The target here is an AlwI family type II restriction endonuclease from a Gammaproteobacteria bacterium, and the sequence shown may be only one domain of it. Enzymes of this class cut DNA at or near specific short sequences. The target chain reads: MKPWSITTTIRNPYRLRDLLAVLKTMEGRVWNKFTQIELQVKLIQNRLYGYRNRQFYNGLSPSHVELIENDTEPLTLEEARNIFHAKNYEDHPMRGRQSVNPLKKFGFAIAERDRKIEVTELGTCFLREPVDLQDIFLRVFLKWQIPNPENNVTSARKFTTLNHLLGHFILLTA

The binder is a 63-residue minibinder made of three helices, and it begins as: DMADVVFYLIQIVMDPDLSLEEQVERAIKYLKKAYKKVKNPRNRRKIKNFIKSLEPLLEEIQQ

The predicted pose of the binder on its target:
Amino acid sequence: MKPWSITTTIRNPYRLRDLLAVLKTMEGRVWNKFTQIELQVKLIQNRLYGYRNRQFYNGLSPSHVELIENDTEPLTLEEARNIFHAKNYEDHPMRGRQSVNPLKKFGFAIAERDRKIEVTELGTCFLREPVDLQDIFLRVFLKWQIPNPENNVTSARKFTTLNHLLGHFILLTA
Amino acid sequence: DMADVVFYLIQIVMDPDLSLEEQVERAIKYLKKAYKKVKNPRNRRKIKNFIKSLEPLLEEIQQ
């Protein structure tokens, strides 16, 4: 099950900005199993992953849970690394691949197998202060209408009545 | 702020695991919840009008 389910995990666009900011610290590194793990470790360190998540706490020692929960103290990278590797996952790197997926789909980042991690021009705009979220998301929506490797929806589906109605709604709320 | 509403709706339409029917159903359900939370009358009207546009689409899909 994907950690970024639309129905459960991404309600706040600023959380997505925080995720991108963490990935930005890894820009230029090659996207592989090691950097996929490192992304998740950094997300745990920043309390962007696993924090106040009962399912994530399953299998962790009480001392690890206490470290995560005591949010008045920063987590070190090594503490976050130890917590992540204490998890009994079958595929630790997959967690990093799942975390980066929404950034790729929105067009904020490029992270392809054995290629350098890159934050796109749109991603750079998304990170700037002040940010015009309506403009950013309009640009995301317009780019998504064009077939690309990150869009698995067929061309016919991209031009549905739903897409036209949503585009109009986005423009009206700008 | 309508940015959160737009953000959630975009995620619905970008989800490759959802059928068109599921996308429209989830959009309507979410917009009804957003209508209860949004205070600005103009924005409430925009949400309500969007729901009204989507309901006939859902009915057509379900035929």
């Amino acid at each position: 099950m994907k950690p970024w389910s639309i129905t459960t995990t991404i309600r706040n666009p600023y959380r997505l900005r925080d995720l991108l900011a963490v990935l930005k610290t890894m820009e230029g590194r090659v996207w592989n199993k090691f950097t996929q793990i490192e992304l998740q470790v950094k997300l745990i360190q920043n309390r962007l992953y696993g924090y106040r998540n009962r399912q994530f706490y399953n299998g962790l020692s009480p001392s690890h849970v206490e470290l995560i929960e005591n949010d008045t103290e920063p987590l070190t990278l090594e503490e976050a690394r130890n917590i992540f590797h204490a998890k009994n996952y079958e595929d630790h790197p997959m967690r990093g691949r799942q975390s980066v997926n929404p950034l790729k789909k929105f067009g904020f980042a490029i992270a392809e197998r054995d290629r350098k991690i890159e934050v796109t021009e749109l991603g750079t705009c998304f990170l700037r202060e002040p940010v015009d979220l309506q403009d950013i998301f309009l640009r995301v929506f317009l780019k998504w209408q064009i077939p690309n490797p990150e869009n698995n929806v067929t061309s016919a589906r991209k031009f549905t009545t739903l897409n036209h109605l949503l585009g109009h709604f986005i423009l009206l709320t700008a | 702020d309508m940015a959160d509403v737009v953000f959630y709706l975009i995620q619905i339409v970008m989800d490759p695991d959802l059928s068109l029917e599921e996308q429209v159903e989830r959009a309507i359900k979410y917009l009804k919840k957003a209508y209860k939370k949004v205070k600005n009358p103009r924005n409430r009207r925009k949400i309500k009008n969007f729901i009204k546009s989507l309901e006939p689409l859902l009915e057509e899909i379900q035929q």

Helix 1 of the binder does much of the touching. Its F7 reaches into a pocket lined by the target's I10, R11, N12, P13, L16, F106 and F137. On neighboring turns, M2, V5 and L9 rest against the target's F169, V6 and I10 meet its I170, and the side chain of Q11 hydrogen-bonds to the backbone of its I10. Helix 3 adds F50, which sits against the target's L165, L166 and F169, and L57, which covers its T161 and L162. Helix 2 contributes smaller contacts around the target's L162. The surface being covered is therefore mostly greasy and aromatic, with a few basic residues, such as K105, K158 and R157, around it. Everything said here about structure and binding is a model's computed expectation, plausible but not tested at the bench.

The first variant combines Y8R and I10L, both on helix 1. In the starting design Y8 lies against the target's I6 and R11, while I10 touches F137 and I170. The pair is predicted to be strongly beneficial, scoring far above the start, and it becomes the baseline. L10 now reaches the target's F106, F137 and F141, whereas R8 ends up near R11, a residue of like charge. The contacts therefore point toward the leucine, whose shape may suit this aromatic patch better, but the two swaps are not separated.

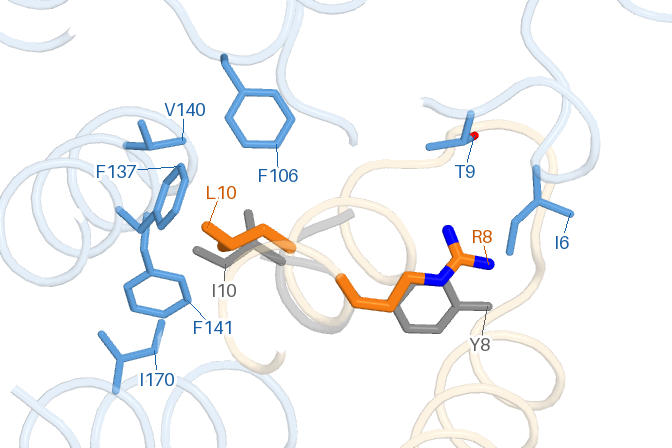
Close-up of Y8R and I10L, with the old side chains in gray, the new ones in orange and the target's residues, including F106, F137 and F141, in blue. Here and below, any dashes link polar atoms that lie close in one sampled model; only those that persist from model to model count as bonds in the text.

Next come F7S on helix 1 and L57S on helix 3. F7 fills the pocket described above, and L57 lies against the target's K158, T161 and L162. This variant is a far poorer predicted binder, and the baseline stays. The model no longer places it reliably, so there are no new contacts to read. A small polar serine cannot replace the greasy surface of either residue, which probably contributes, though the pair leaves the shares unknown.

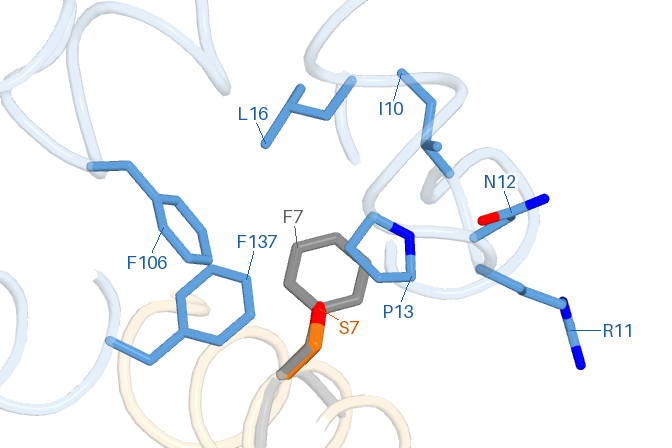
Close-up of F7S, laid onto the earlier design's pose, with the target's I10, R11, N12, P13, L16, F106 and F137.

F7L tests the same pocket alone, trading the phenylalanine for a residue that is still greasy but has no ring. The variant is predicted to bind far more weakly than the baseline, which is kept. Again the model settles on no dependable placement. Because this is a single swap, the loss belongs to position 7: hydrophobicity alone does not seem to be enough, and the aromatic ring is likely what the pocket needs.

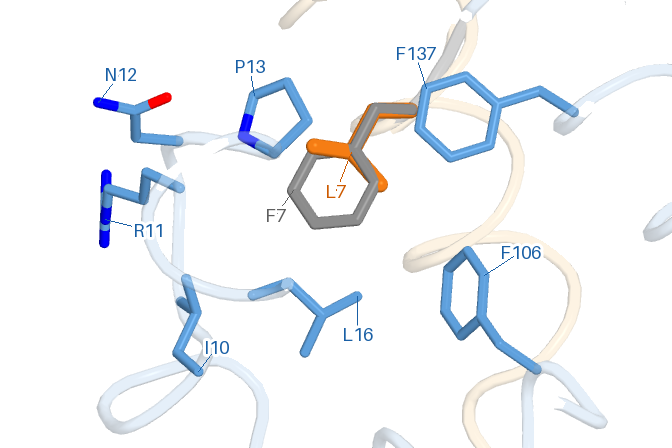
Close-up of F7L, laid onto the earlier design's pose, with the target's I10, R11, N12, P13, L16, F106 and F137.

F7L then returns alongside P16L. P16 sits in the loop after helix 1, where it touches the target's W4. The double variant scores far below the baseline, so nothing is carried forward, and its pose is too uncertain to interpret. F7L by itself already brings a large predicted loss, so this result says little about leucine at position 16.

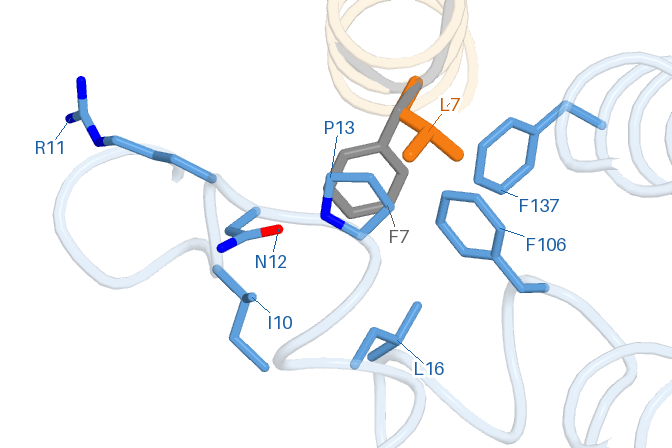
Close-up of F7L from the double variant, laid onto the earlier design's pose, with the target's I10, R11, N12, P13, L16, F106 and F137.

I12L is a subtle change on helix 1, between two residues of the same size and greasiness. I12 does no more than graze the target's I6. The swap is predicted to be harmful, and the baseline is unchanged. L12 loses that slight touch. Elsewhere V13 gains contact with the target's W144, while P16 lets go of W4. These small shifts do not really explain the drop.

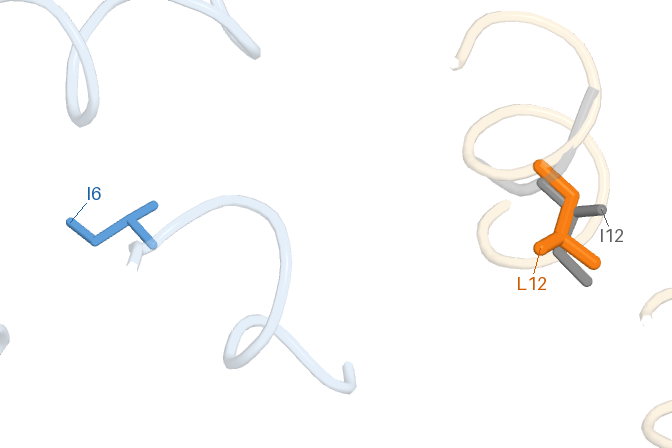
Close-up of I12L, with the target's I6.

L54M, on helix 3, exchanges a branched greasy side chain for a longer, more flexible one. L54 makes only light contact with the target's L162 and L165. The variant is a poorer predicted binder, and the baseline holds. Yet M54 sits more firmly against L162, and the side chain of Q11 picks up a hydrogen bond to the backbone of the target's T7. On contacts alone this looks like a gain, so the reason for the decline is not visible at the interface.

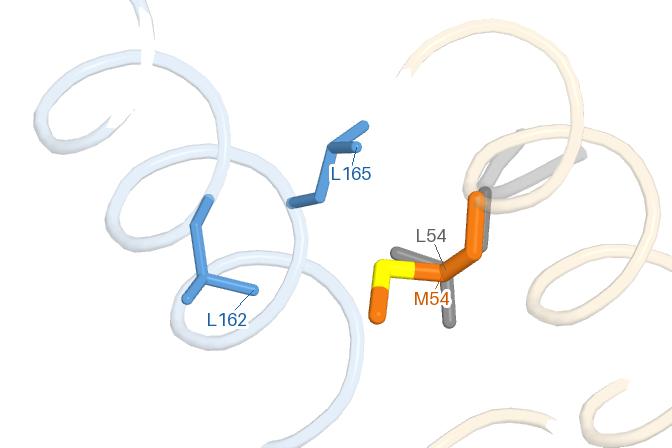
Close-up of L54M, with the target's L162 and L165.

L9Y and L10D change two neighbors on helix 1. L9 rests against the target's L166 and F169, and L10 against F106, F137 and F141. Together the swaps are predicted to be severely deleterious, and they are dropped. The model offers no trustworthy pose. A charged aspartate facing three phenylalanines is an obvious mismatch, though the tyrosine may also contribute and the pair cannot tell them apart.

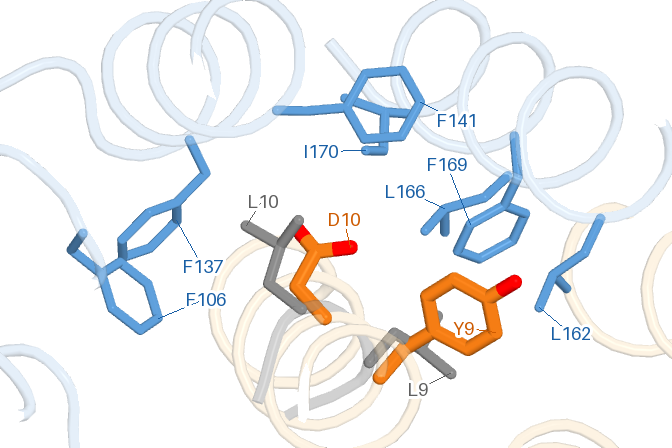
Close-up of L9Y and L10D, laid onto the earlier design's pose, with target residues including F106, F137, F141, L166 and F169.

D4F and A27L both add greasy bulk, the first on helix 1 and the second on helix 2. D4 only brushes the target's P13, and A27 has no lasting contact with the target. This variant is predicted to bind more tightly than the baseline and replaces it. F4 now lies against the target's N12, P13 and Y14, and L27 reaches L162. A3 also gains Q134, and V13 gains W144. The likely reason is added hydrophobic contact at two places that had little, with the credit shared between them.

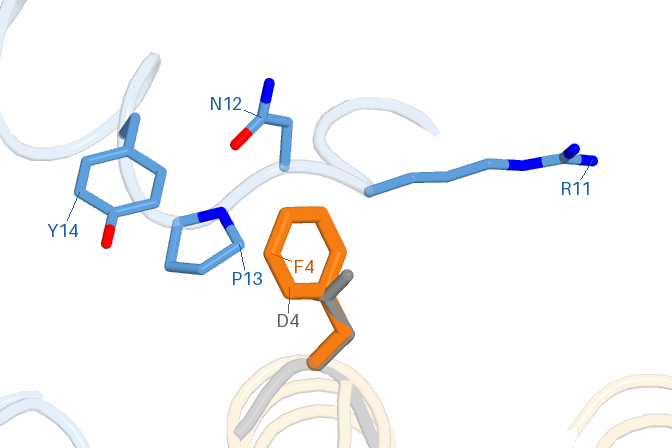
Close-up of D4F, with the target's R11, N12, P13 and Y14.

P16D returns to the loop after helix 1. In the current baseline P16 has just a faint contact with the target's K105. The swap is predicted to be helpful, and the variant becomes the new baseline. D16 forms a salt bridge with K105, while L20 loses its contact with L162. Opposite charges meeting is the simplest explanation, and as a single swap the gain can be assigned to this position.

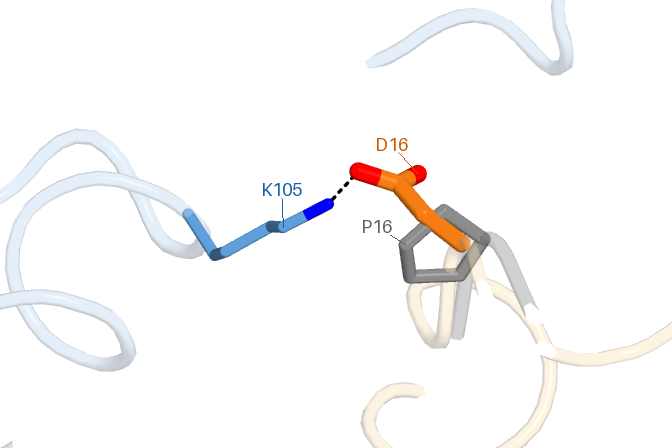
Close-up of P16D, with the target's K105.

L10V trims one carbon from the leucine on helix 1. In the baseline L10 touches the target's F106, F137, V140 and F141. The variant is predicted to bind far more weakly, and L10 remains. V10 keeps only F141. Contacts also fade nearby, with A3 losing Q134 and V6 losing F137, although M14 gains K105 and L20 gains L162. The shorter side chain probably cannot span the patch that leucine covers.

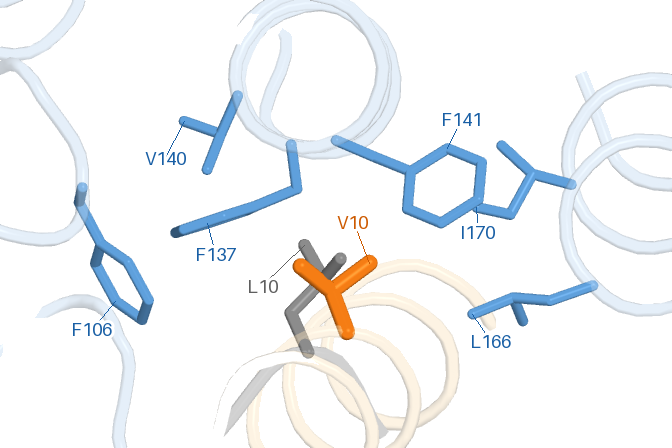
Close-up of L10V, with target residues including F106, F137, V140 and F141.

F4V is paired with E60R, near the end of helix 3. F4 covers the target's N12, P13 and Y14, while E60 lies along K158 and hydrogen-bonds to it through its own backbone. The pair scores below the baseline and is not kept. V4 holds on to P13 alone, R60 merely skims T161, and L57 loses K158. Valine offers less surface than phenylalanine, and arginine brings positive charge toward a lysine, so either swap could plausibly hurt.

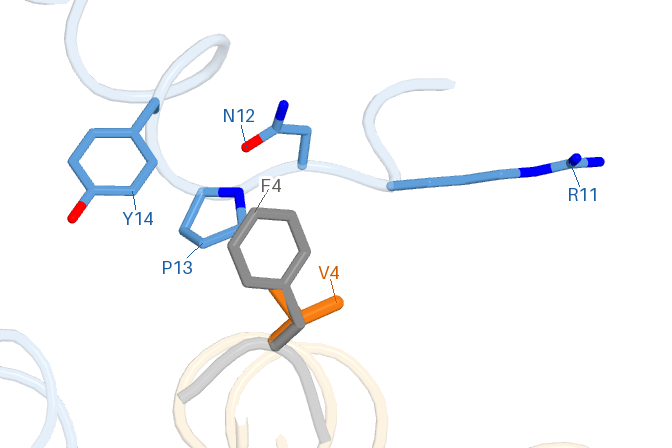
Close-up of F4V, with the target's R11, N12, P13 and Y14.

F50L and I61T both fall on helix 3. F50 sits against the target's L165, L166 and F169, and I61 against K158. This variant is a poorer predicted binder, so the baseline stands. L50 keeps L165 and F169 but gives up L166, while T61 exchanges its greasy contact for a hydrogen bond to K158. Q11 gains a hydrogen bond to the backbone of T7, and V24 loses L162. The reduced bulk at position 50 may matter, but the pair does not isolate it.

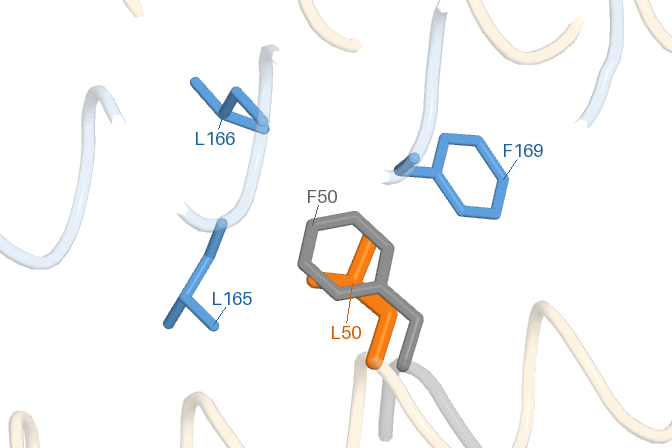
Close-up of F50L, with the target's L165, L166 and F169.

V6T and L9A are both on helix 1. V6 touches the target's F137 and I170, and L9 touches L166 and F169. Together they are predicted to be harmful, and the baseline is retained. T6 keeps both of its neighbors and adds a hydrogen bond to Q134, so its own contacts look healthy. A9, by contrast, hardly meets L166 and no longer reaches F169. M14 also loses its backbone hydrogen bond to K105. The small alanine is the likelier culprit, though this remains an inference.

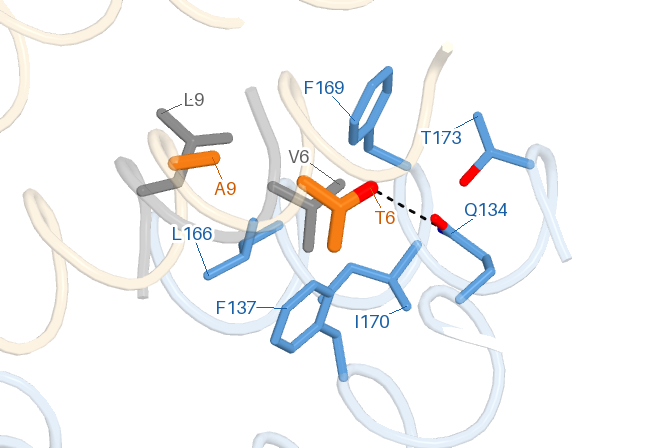
Close-up of V6T and L9A, with target residues including Q134, F137, L166, F169 and I170.

M2E and A3R place two charges at the start of helix 1. M2 lies against the target's F169 and T173, and A3 against L133 and Q134. The variant scores far below the baseline and is discarded. E2 has no lasting contact with the target, and R3 keeps only L133, even though M14 gains K105 and L20 gains L162. Charged groups are poorly suited to replacing greasy contact with F169 and L133, but the two effects are not separated.

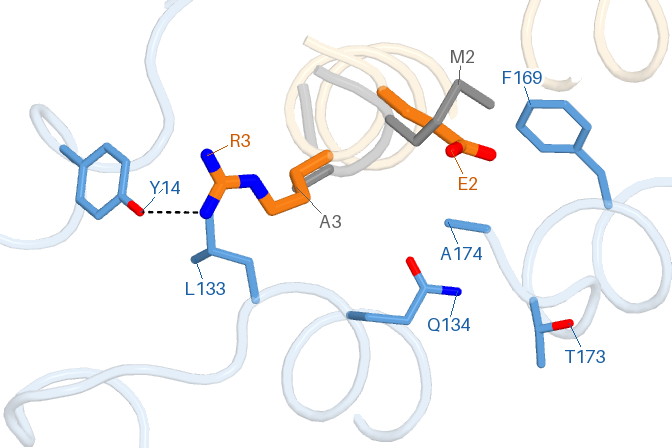
Close-up of M2E and A3R, with target residues including L133, Q134, F169 and T173.

M14W puts a large aromatic ring near the end of helix 1. M14 touches the target's F106, V140 and W144, and its backbone hydrogen-bonds to K105. The swap is predicted to be deleterious, so methionine stays. W14 still meets F106, V140 and W144 and also contacts K105, but the backbone hydrogen bond is gone and L10 loses V140. The extra bulk may disturb neighbors that were already well placed.

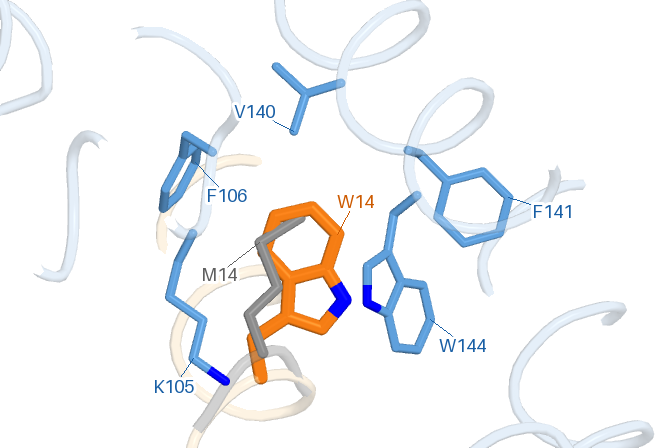
Close-up of M14W, with the target's K105, F106, V140, F141 and W144.

L9F asks whether a ring suits position 9, where L9 contacts the target's L166 and F169. It is a far poorer predicted binder, and the leucine is kept. F9 reaches F141, L165 and F169, yet M2 loses T173, V5 loses F169 and V13 loses L166. The larger side chain probably crowds this part of the interface, gaining contacts of its own at its neighbors' expense.

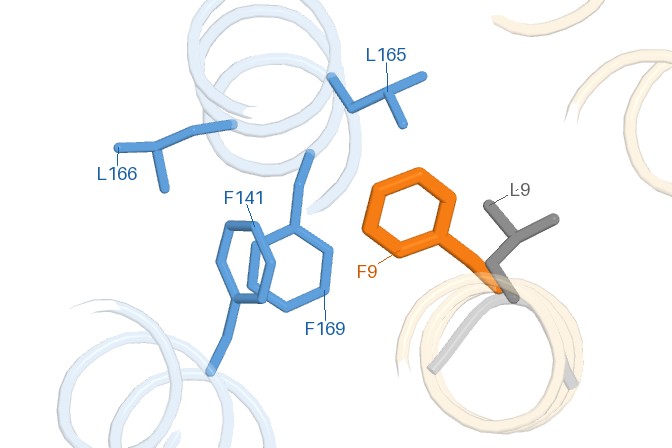
Close-up of L9F, with the target's F141, L165, L166 and F169.

Q23F on helix 2 comes with F50H on helix 3. Q23 has only slight contact with the target's F159 and L162, while F50 covers L165, L166 and F169. The pair is predicted to bind far more weakly, and the baseline is unchanged. No reliable pose emerges. Histidine is more polar than phenylalanine and so a weaker match for this greasy patch, but Q23F could share the blame.

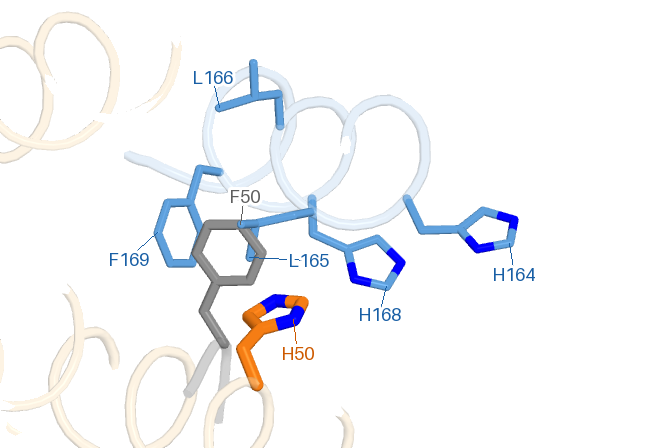
Close-up of F50H, with target residues including L165, L166 and F169.

The best design overall is therefore the baseline set by P16D, which also carries Y8R, I10L, D4F and A27L, and it is predicted to be a far better binder than the start: DMAFVVFRLLQIVMDDDLSLEEQVERLIKYLKKAYKKVKNPRNRRKIKNFIKSLEPLLEEIQQ

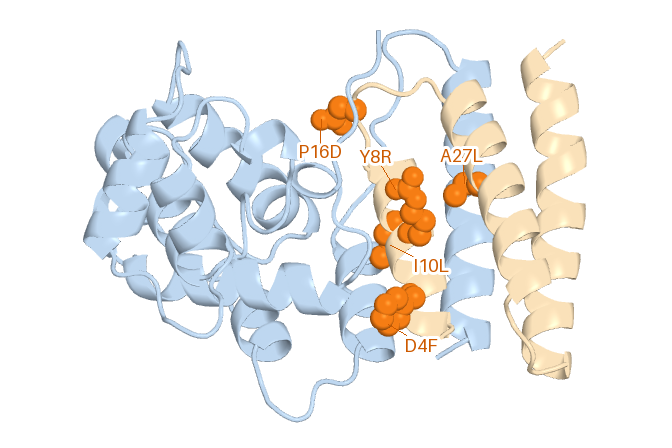
The whole final complex, with the target in pale blue, the binder in pale orange and the side chains that differ from the start shown as orange spheres.

For this target, the predictions favor a binder whose first helix lays a closely fitted greasy face on the surface. Position 7 carries the clearest demand: a phenylalanine for the pocket around the target's F106 and F137, since even leucine is predicted to cost a great deal. Position 10 favors leucine against F106, F137, V140 and F141, with valine too short. Position 9 also favors leucine, because phenylalanine alone is predicted to do much worse, and alanine and tyrosine both appear in losing pairs. Methionine is preferred to tryptophan at position 14. In the loop, an acidic residue at position 16 is favored for its salt bridge with K105.

Other lessons are less certain because the swaps came together. Phenylalanine at position 4 and leucine at position 27 look useful as added greasy contact, and phenylalanine at position 50 seems to suit L165, L166 and F169. Greasy or small residues at positions 2 and 3 look safer than charged ones. The value of arginine at position 8 is unresolved. What the predictions advise against is polar or charged side chains facing the phenylalanine-rich surface, positive charge beside K158, and extra bulk where helix 1 already fits closely. I12L and L54M add a caution: a swap can be predicted to hurt even when the contacts give no clear reason.